The starting design is a nanobody modelled against ArsR, a regulatory protein from Bacillota. It sits along one target helix and reaches onto the strands beside it.

Target sequence: MRGDIYDRRARIAKALAHPLRLKIIDQLASDRERCVCELVEAIGCDQPVISKHLAVLRNAGVVAFRQEGTSVYYRLRTPCIKNFLECIDRVIKEDLQEIKKEMDGVFSCIDLG

Starting nanobody: QWQLVESGGGLVQAGGSLRLSCTASGFTFPILWMGWYRQTAGNEREWVAFIEDVGLTSTADSVKGRFTISRDNAKNTVYLQMNSLKPEDTAVYYCATDAQDDDDPEGIAAYWGQGTPVTVSS

Folding the sequences together gives this model.
Amino acid sequence: MRGDIYDRRARIAKALAHPLRLKIIDQLASDRERCVCELVEAIGCDQPVISKHLAVLRNAGVVAFRQEGTSVYYRLRTPCIKNFLECIDRVIKEDLQEIKKEMDGVFSCIDLG
Amino acid sequence: QWQLVESGGGLVQAGGSLRLSCTASGFTFPILWMGWYRQTAGNEREWVAFIEDVGLTSTADSVKGRFTISRDNAKNTVYLQMNSLKPEDTAVYYCATDAQDDDDPEGIAAYWGQGTPVTVSS
Repeated sequence: MRGDIYDRRARIAKALAHPLRLKIIDQLASDRERCVCELVEAIGCDQPVISKHLAVLRNAGVVAFRQEGTSVYYRLRTPCIKNFLECIDRVIKEDLQEIKKEMDGVFSCIDLG
Repeated sequence: QWQLVESGGGLVQAGGSLRLSCTASGFTFPILWMGWYRQTAGNEREWVAFIEDVGLTSTADSVKGRFTISRDNAKNTVYLQMNSLKPEDTAVYYCATDAQDDDDPEGIAAYWGQGTPVTVSS
């Protein structure tokens, strides 16, 4: 993890840039620890698939784990990561609203014309 | 330059044991996990067991209690100890690993061994 702050930012951003990893983050965003079994059930992917994506998030410092008996529990290391998802969702909502306005404007022009 | 060199397959009677090994070499990227899949004719590969870079292990329900995965970090080698073998365990066993690859669109690149046949006779 050597390099300037932008290299470090980019490594974290790359770790977040995958649909399954974003789903995992959503499952952990409620400030609850979840075992790998719960993530497998909630997301519907095989255990090795969930585990490899957790490893990517762990190596980037986004999630941490603890072991209790035979169970492994994951949590967000920095719960504020969900604020980043909220910002992304706002961008999505704004794009959808602009598309809707453009479609409404087109239909209005057709109706008047 | 990562390679997966696997060994230990063969023919064994039901109730017997085998130990598979897989050594990773030749790559510079961090390995995220190493483990085993198996495949019977006409079916998709199914996962069997894997061990993660931090030492966490996972084992499929169909073999839990009978198969154990372990690692020798000094040799970069994983072992699959297969006990109480059943004819249903007959398959080609593939060593597999994922390595972190920042140039891959998913950030992960998969690597597979050639496969080692295991036959369990009744």

Residues are numbered sequentially along each chain, not by an antibody scheme. The binder's L32, W33, W47, F50 and I108 cover the target helix from P48 to V56, while its V54 and L56 lie against a strand surface around target F65. Binder E52 and D53 both form salt bridges with target R58, binder D98 pairs with target K52, and binder E106 reaches target H18 and R21. Nothing here is measured in a lab: every structure is predicted, and every effect is judged from the computed interface.

## Variant 1: P105->D and I108->V

The predicted outcome of P105->D with I108->V, both in CDR3, is better engagement of the target. The proline has no steady contact, whereas the aspartate grazes target H18, L20 and H53. The isoleucine rests on target V56, but the shorter valine only brushes V49 and K52, and binder F50 comes off target P48. These faint contacts don't explain the gain, and neither swap can be credited alone. Both carry forward in the best design so far.

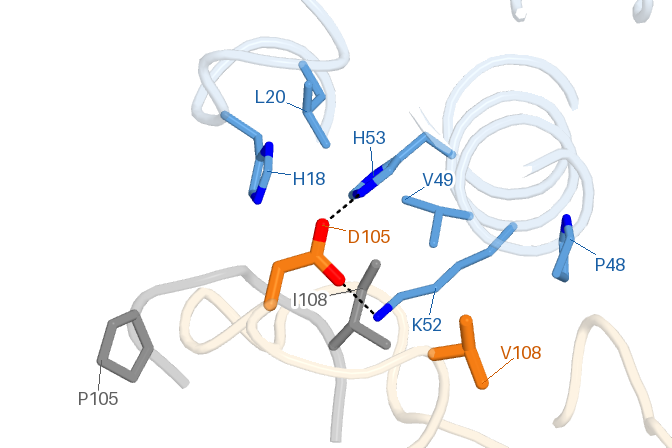
P105->D and I108->V near target H18, V49, K52 and H53, with the old binder laid onto the new pose, old side chains gray, new ones orange and target residues blue. Here and below, any dashes link polar atoms that lie close in one sampled model; the text counts only contacts that most of the models share.

## Variant 2: V54->W

The binder with V54->W is predicted to be a far weaker hit than the best design so far. This CDR2 valine fits against target R58 and F65, and with tryptophan there the binder has no reliable placement. The indole is probably too large for the space beside that arginine. Valine stays.

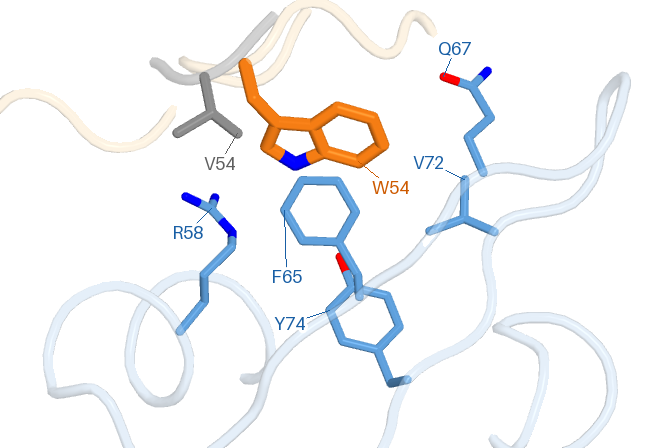
V54->W beside target R58, F65, Q67, V72 and Y74.

## Variant 3: A109->G

Here A109->G keeps predicted binding steady. Neither residue makes a lasting target contact from this CDR3 position, so the methyl group seems to matter little. The swap is not kept.

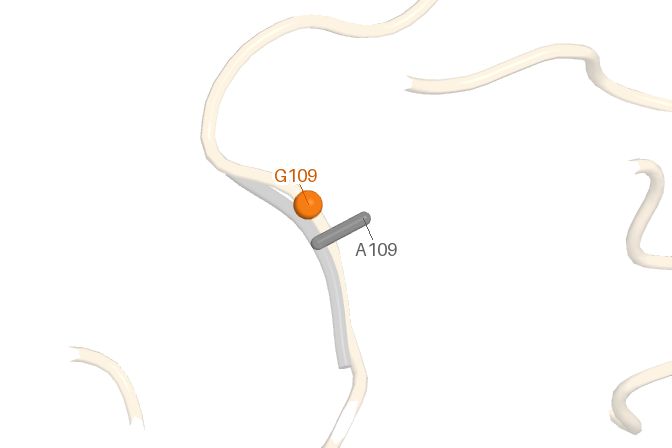
A109->G, with no target residue near enough to draw.

## Variant 4: F50->S

F50->S yields a binder expected to grip about as firmly as the best design so far. The CDR2 ring lies on target S51 and K52, while serine only skims S51. Elsewhere, binder W33 gains a hydrogen bond to target S51 and binder E52 settles on target A55, though binder Q100 loses its hydrogen bond to target N59. The gains may offset the losses. Phenylalanine is retained.

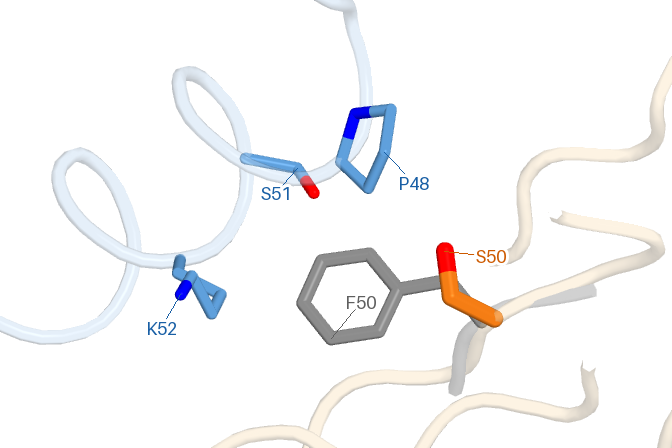
F50->S facing target P48, S51 and K52.

## Variant 5: Q100->Y

For Q100->Y, the computed outcome is a loss of engagement. The CDR3 glutamine hydrogen-bonds to target N59, whereas tyrosine leans on target R11, and the pose shifts. Binder D102, E106 and V108 pick up contacts with target K14, H18 and V56 respectively, but binder L32 leaves target A55. Variant 4 loses the same hydrogen bond at no net cost, so the shifted seating may be the larger problem. Glutamine stays.

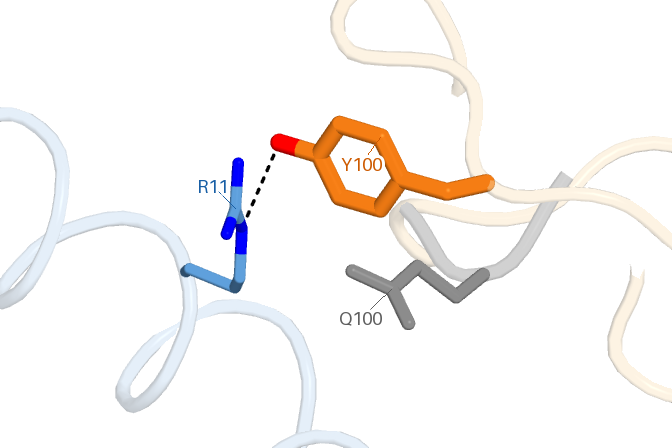
Q100->Y beside target R11, with the old binder laid onto the new pose.

## Variant 6: F50->W and L56->W

With F50->W and L56->W, the binder is modelled as a much weaker hit than the best design so far. Beforehand, F50 covers target S51 and K52, and L56 sits among target F65, Q67 and V72. Afterwards, no dependable pose emerges. Enlarging both CDR2 residues plausibly crowds the interface, though either swap could be responsible. Both are dropped.

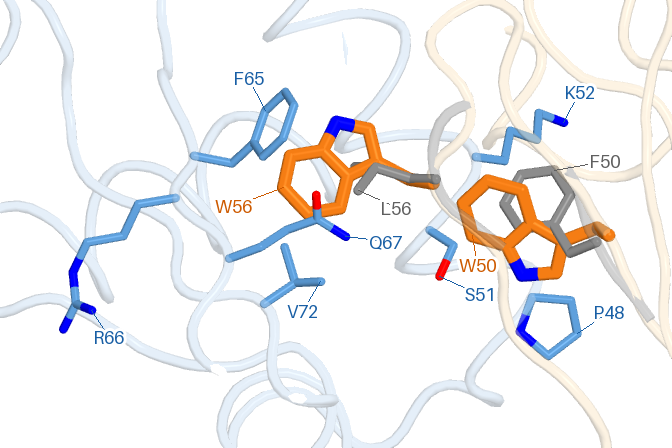
F50->W and L56->W near target S51, K52, F65, Q67 and V72, with the variant laid onto the earlier design's pose.

## Variant 7: L32->Y and V108->I

Here L32->Y with V108->I sharply lowers predicted binding. L32, in CDR1, nestles against target A55, V56 and N59, and V108 lightly touches target V49 and K52. The variant cannot be placed with confidence. Since the starting design docks with isoleucine at 108, the bulky, more polar tyrosine is the likelier cause, but it is not tested alone. Neither swap is kept.

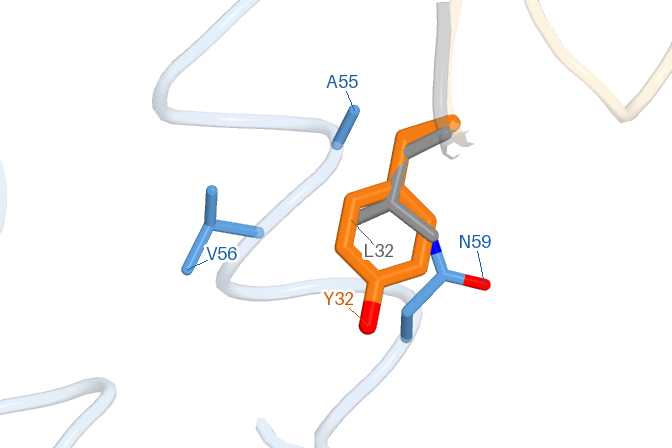
L32->Y against target A55, V56 and N59.

## Variant 8: W33->M

W33->M gives a binder predicted to grip far more firmly than the best design so far. Tryptophan at this CDR1 position rests only on target K52, while methionine spreads across P48, S51 and K52. The pose shifts: binder F50 moves off target K52 and onto Q47 and P48, and binder D53 gains a hydrogen bond to target N59. Binder L32 lets go of N59, and binder D98 loses its salt bridge to K52.

A slim, flexible side chain can probably follow the helix surface where a rigid indole cannot, letting its neighbours seat better. This becomes the best design so far, carrying M33 along with D105 and V108.

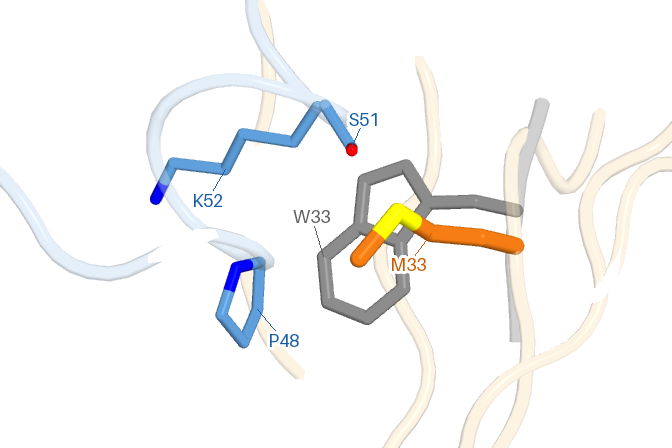
W33->M against target P48, S51 and K52.

## Variant 9: L56->I and E106->D

The modelled outcome of L56->I with E106->D is essentially no change in engagement. Isoleucine keeps the hydrophobic contacts with target F65 and V72 but gives up Q67. In CDR3, aspartate lies against target H18 and preserves the backbone hydrogen bond to R21, just as glutamate does. Both swaps appear conservative enough to do the same job, and neither is carried forward.

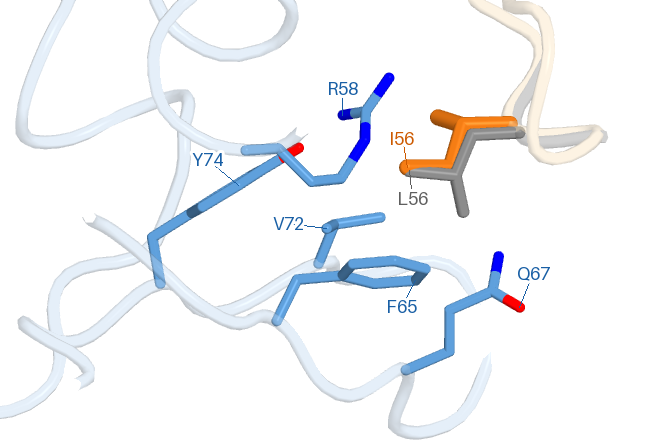
L56->I among target R58, F65, Q67, V72 and Y74.

## Variant 10: T59->Y and E106->D

The binder with T59->Y and E106->D is predicted to be a hit comparable to the best design so far. Binder position 59, in CDR2, has no steady target contact with either side chain, and D106 again keeps the contacts with target H18 and R21. This supports the idea that the length of that acid matters little. Neither swap is kept.

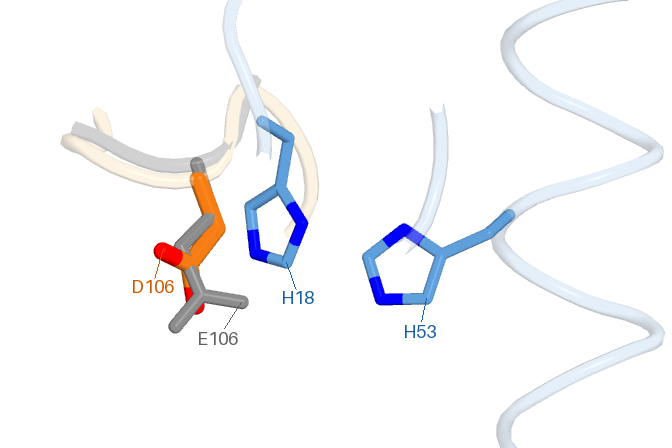
E106->D near target H18 and H53.

## Variant 11: L32->M and D53->A

Here L32->M with D53->A greatly lowers computed binding. Methionine covers target A55 and V56 as leucine does, but alanine forfeits the CDR2 aspartate's salt bridge to target R58 and its hydrogen bond to N59. Binder M33 also slips off target P48 and S51, and binder F50 off target Q47, although binder D98 regains its salt bridge to K52. Losing the carboxylate is a plausible cause, but the methionine may contribute. Both swaps are dropped.

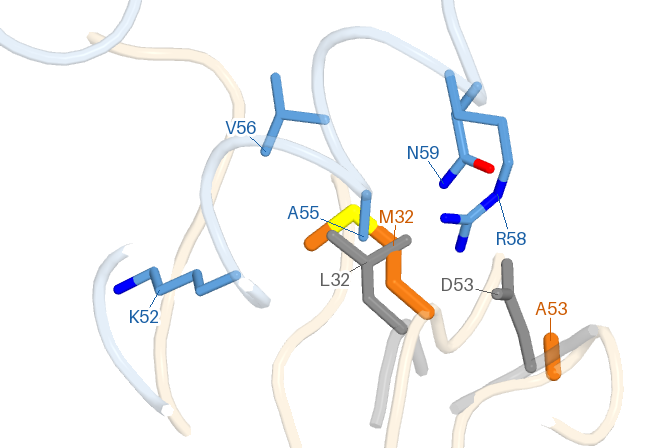
L32->M and D53->A near target A55, V56, R58 and N59.

## Variant 12: L32->F and D105->N

L32->F with D105->N yields a binder expected to hold the target far less firmly than the best design so far. Phenylalanine keeps target A55 and V56 and extends to N59, while binder D53 loses its hydrogen bond to that asparagine. Binder position 105 grazes target K14 either way. The ring may disturb the arrangement around N59, or removing a negative charge near a lysine may hurt, and this pair cannot separate the two. Neither is kept.

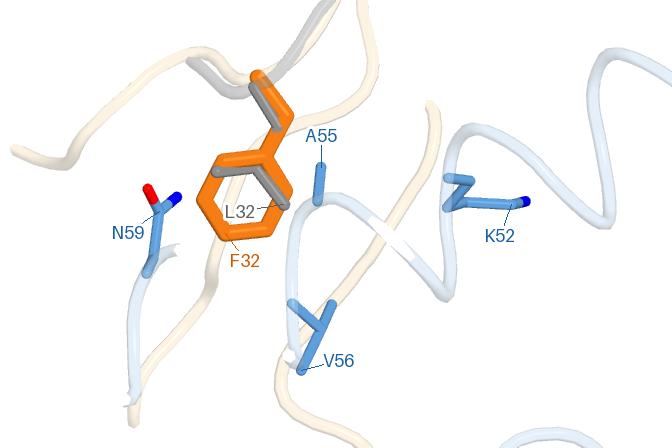
L32->F against target K52, A55, V56 and N59.

## Variant 13: D98->P

The predicted result of D98->P is poorer engagement. Both residues rest on target K52, and new contacts appear between binder L32 and target N59, binder V108 and target P48, and, through a backbone hydrogen bond, binder A99 and K52. However, binder E106 loses both target H18 and R21, and binder D53 loses N59. Proline restricts the backbone and may redirect CDR3, and it also removes a charge beside the lysine. Aspartate stays.

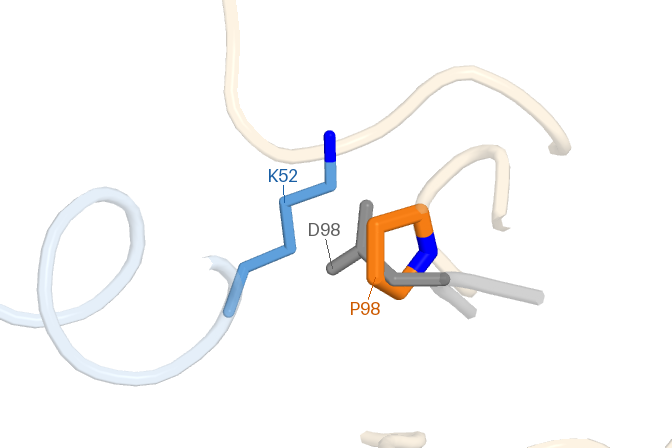
D98->P beside target K52.

## Variant 14: M33->Y

With M33->Y, the binder is computed to be a far weaker hit than the best design so far. Methionine spans target P48, S51 and K52, but tyrosine reaches only K52, as tryptophan does. Binder L32 trades target A55 for N59, binder W47 leaves target Q47, and binder D53 loses its hydrogen bond to N59. Both aromatics fare much worse than methionine, suggesting that a rigid ring fits this stretch of helix poorly. Methionine stays.

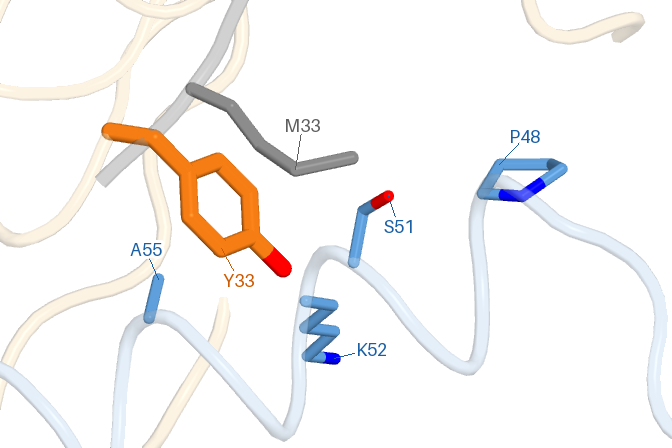
M33->Y facing target P48, S51, K52 and A55.

## Variant 15: D102->Q

Here D102->Q leaves predicted binding about level. The CDR3 aspartate just brushes target R11 and K14. Glutamine makes a backbone hydrogen bond with K14, and binder E106 adds a hydrogen bond to target H18. Such bonds compete with water and may only repay the lost charge. The swap is not kept.

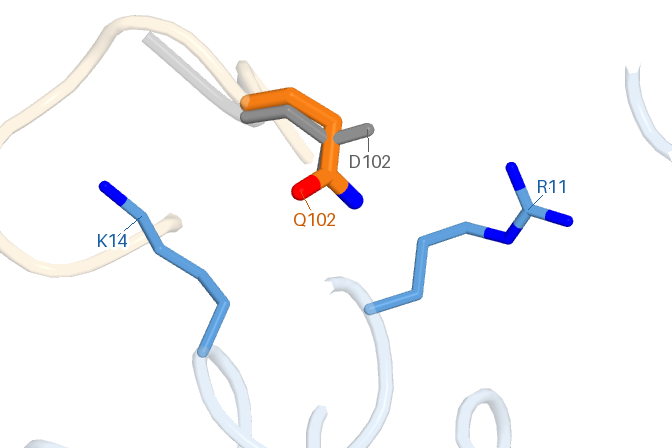
D102->Q near target R11 and K14.

## Variant 16: D53->L

D53->L produces a binder modelled to grip less firmly than the best design so far. The salt bridge to target R58 and the hydrogen bond to N59 both disappear, and leucine finds no steady contact in return. The two side chains are similar in shape, so this single swap points to the carboxylate as the useful feature. Aspartate stays.

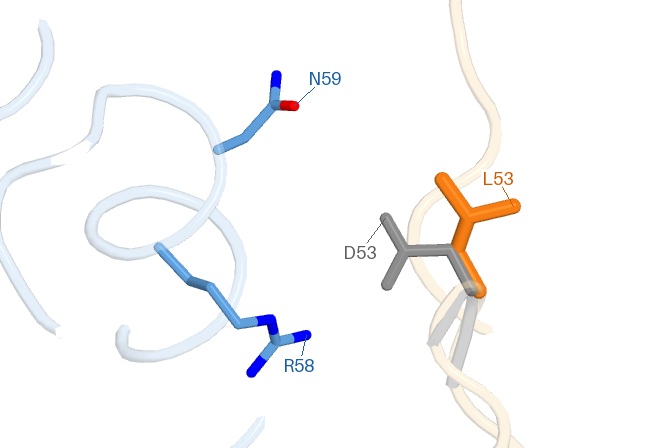
D53->L beside target R58 and N59.

## The best design and what the target wants

The best design overall is variant 8, which carries W33->M, P105->D and I108->V. Its predicted binding is far better than the start's, and its modelled interface is moderately confident.

Its sequence: QWQLVESGGGLVQAGGSLRLSCTASGFTFPILMMGWYRQTAGNEREWVAFIEDVGLTSTADSVKGRFTISRDNAKNTVYLQMNSLKPEDTAVYYCATDAQDDDDDEGVAAYWGQGTPVTVSS

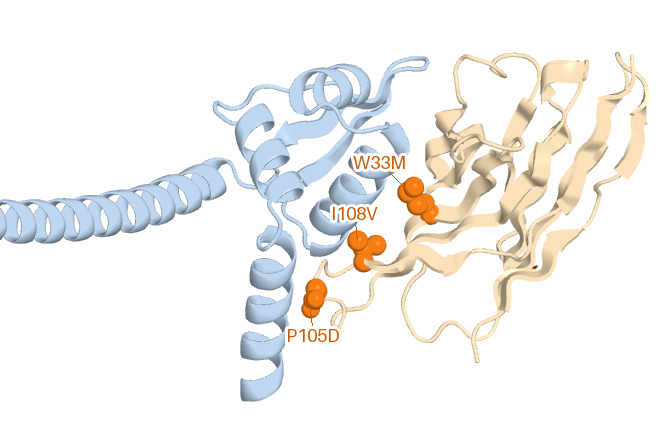
The whole final complex, with the target pale blue, the binder pale orange and the side chains that differ from the start as orange spheres.

The predictions favor a binder that lies snugly along the target helix from Q47 to N59. The clearest preference is for flexible methionine over tryptophan or tyrosine at binder position 33, against target P48, S51 and K52. Leucine is the safest choice at binder 32, over target A55 and V56, although every alternative comes paired with another swap. Binder W47, F50 and S58 cover the Q47 end of the helix, with serine tolerated at 50 in the W33 background.

At target R58, the favored design offers two acids, E52 and D53, with D53 also bonding to N59; only D53 is tested. On the strand surface around target F65, the predictions favor modest aliphatic residues: valine at binder 54 and leucine or isoleucine at 56. In CDR3, either acid serves at 106 against target H18 and R21, and the swaps tried at 102 and 109 make little difference. They argue against proline at 98, tyrosine at 100 and removing the carboxylate at 53, and most strongly against large rings at 33, 54 and probably 32.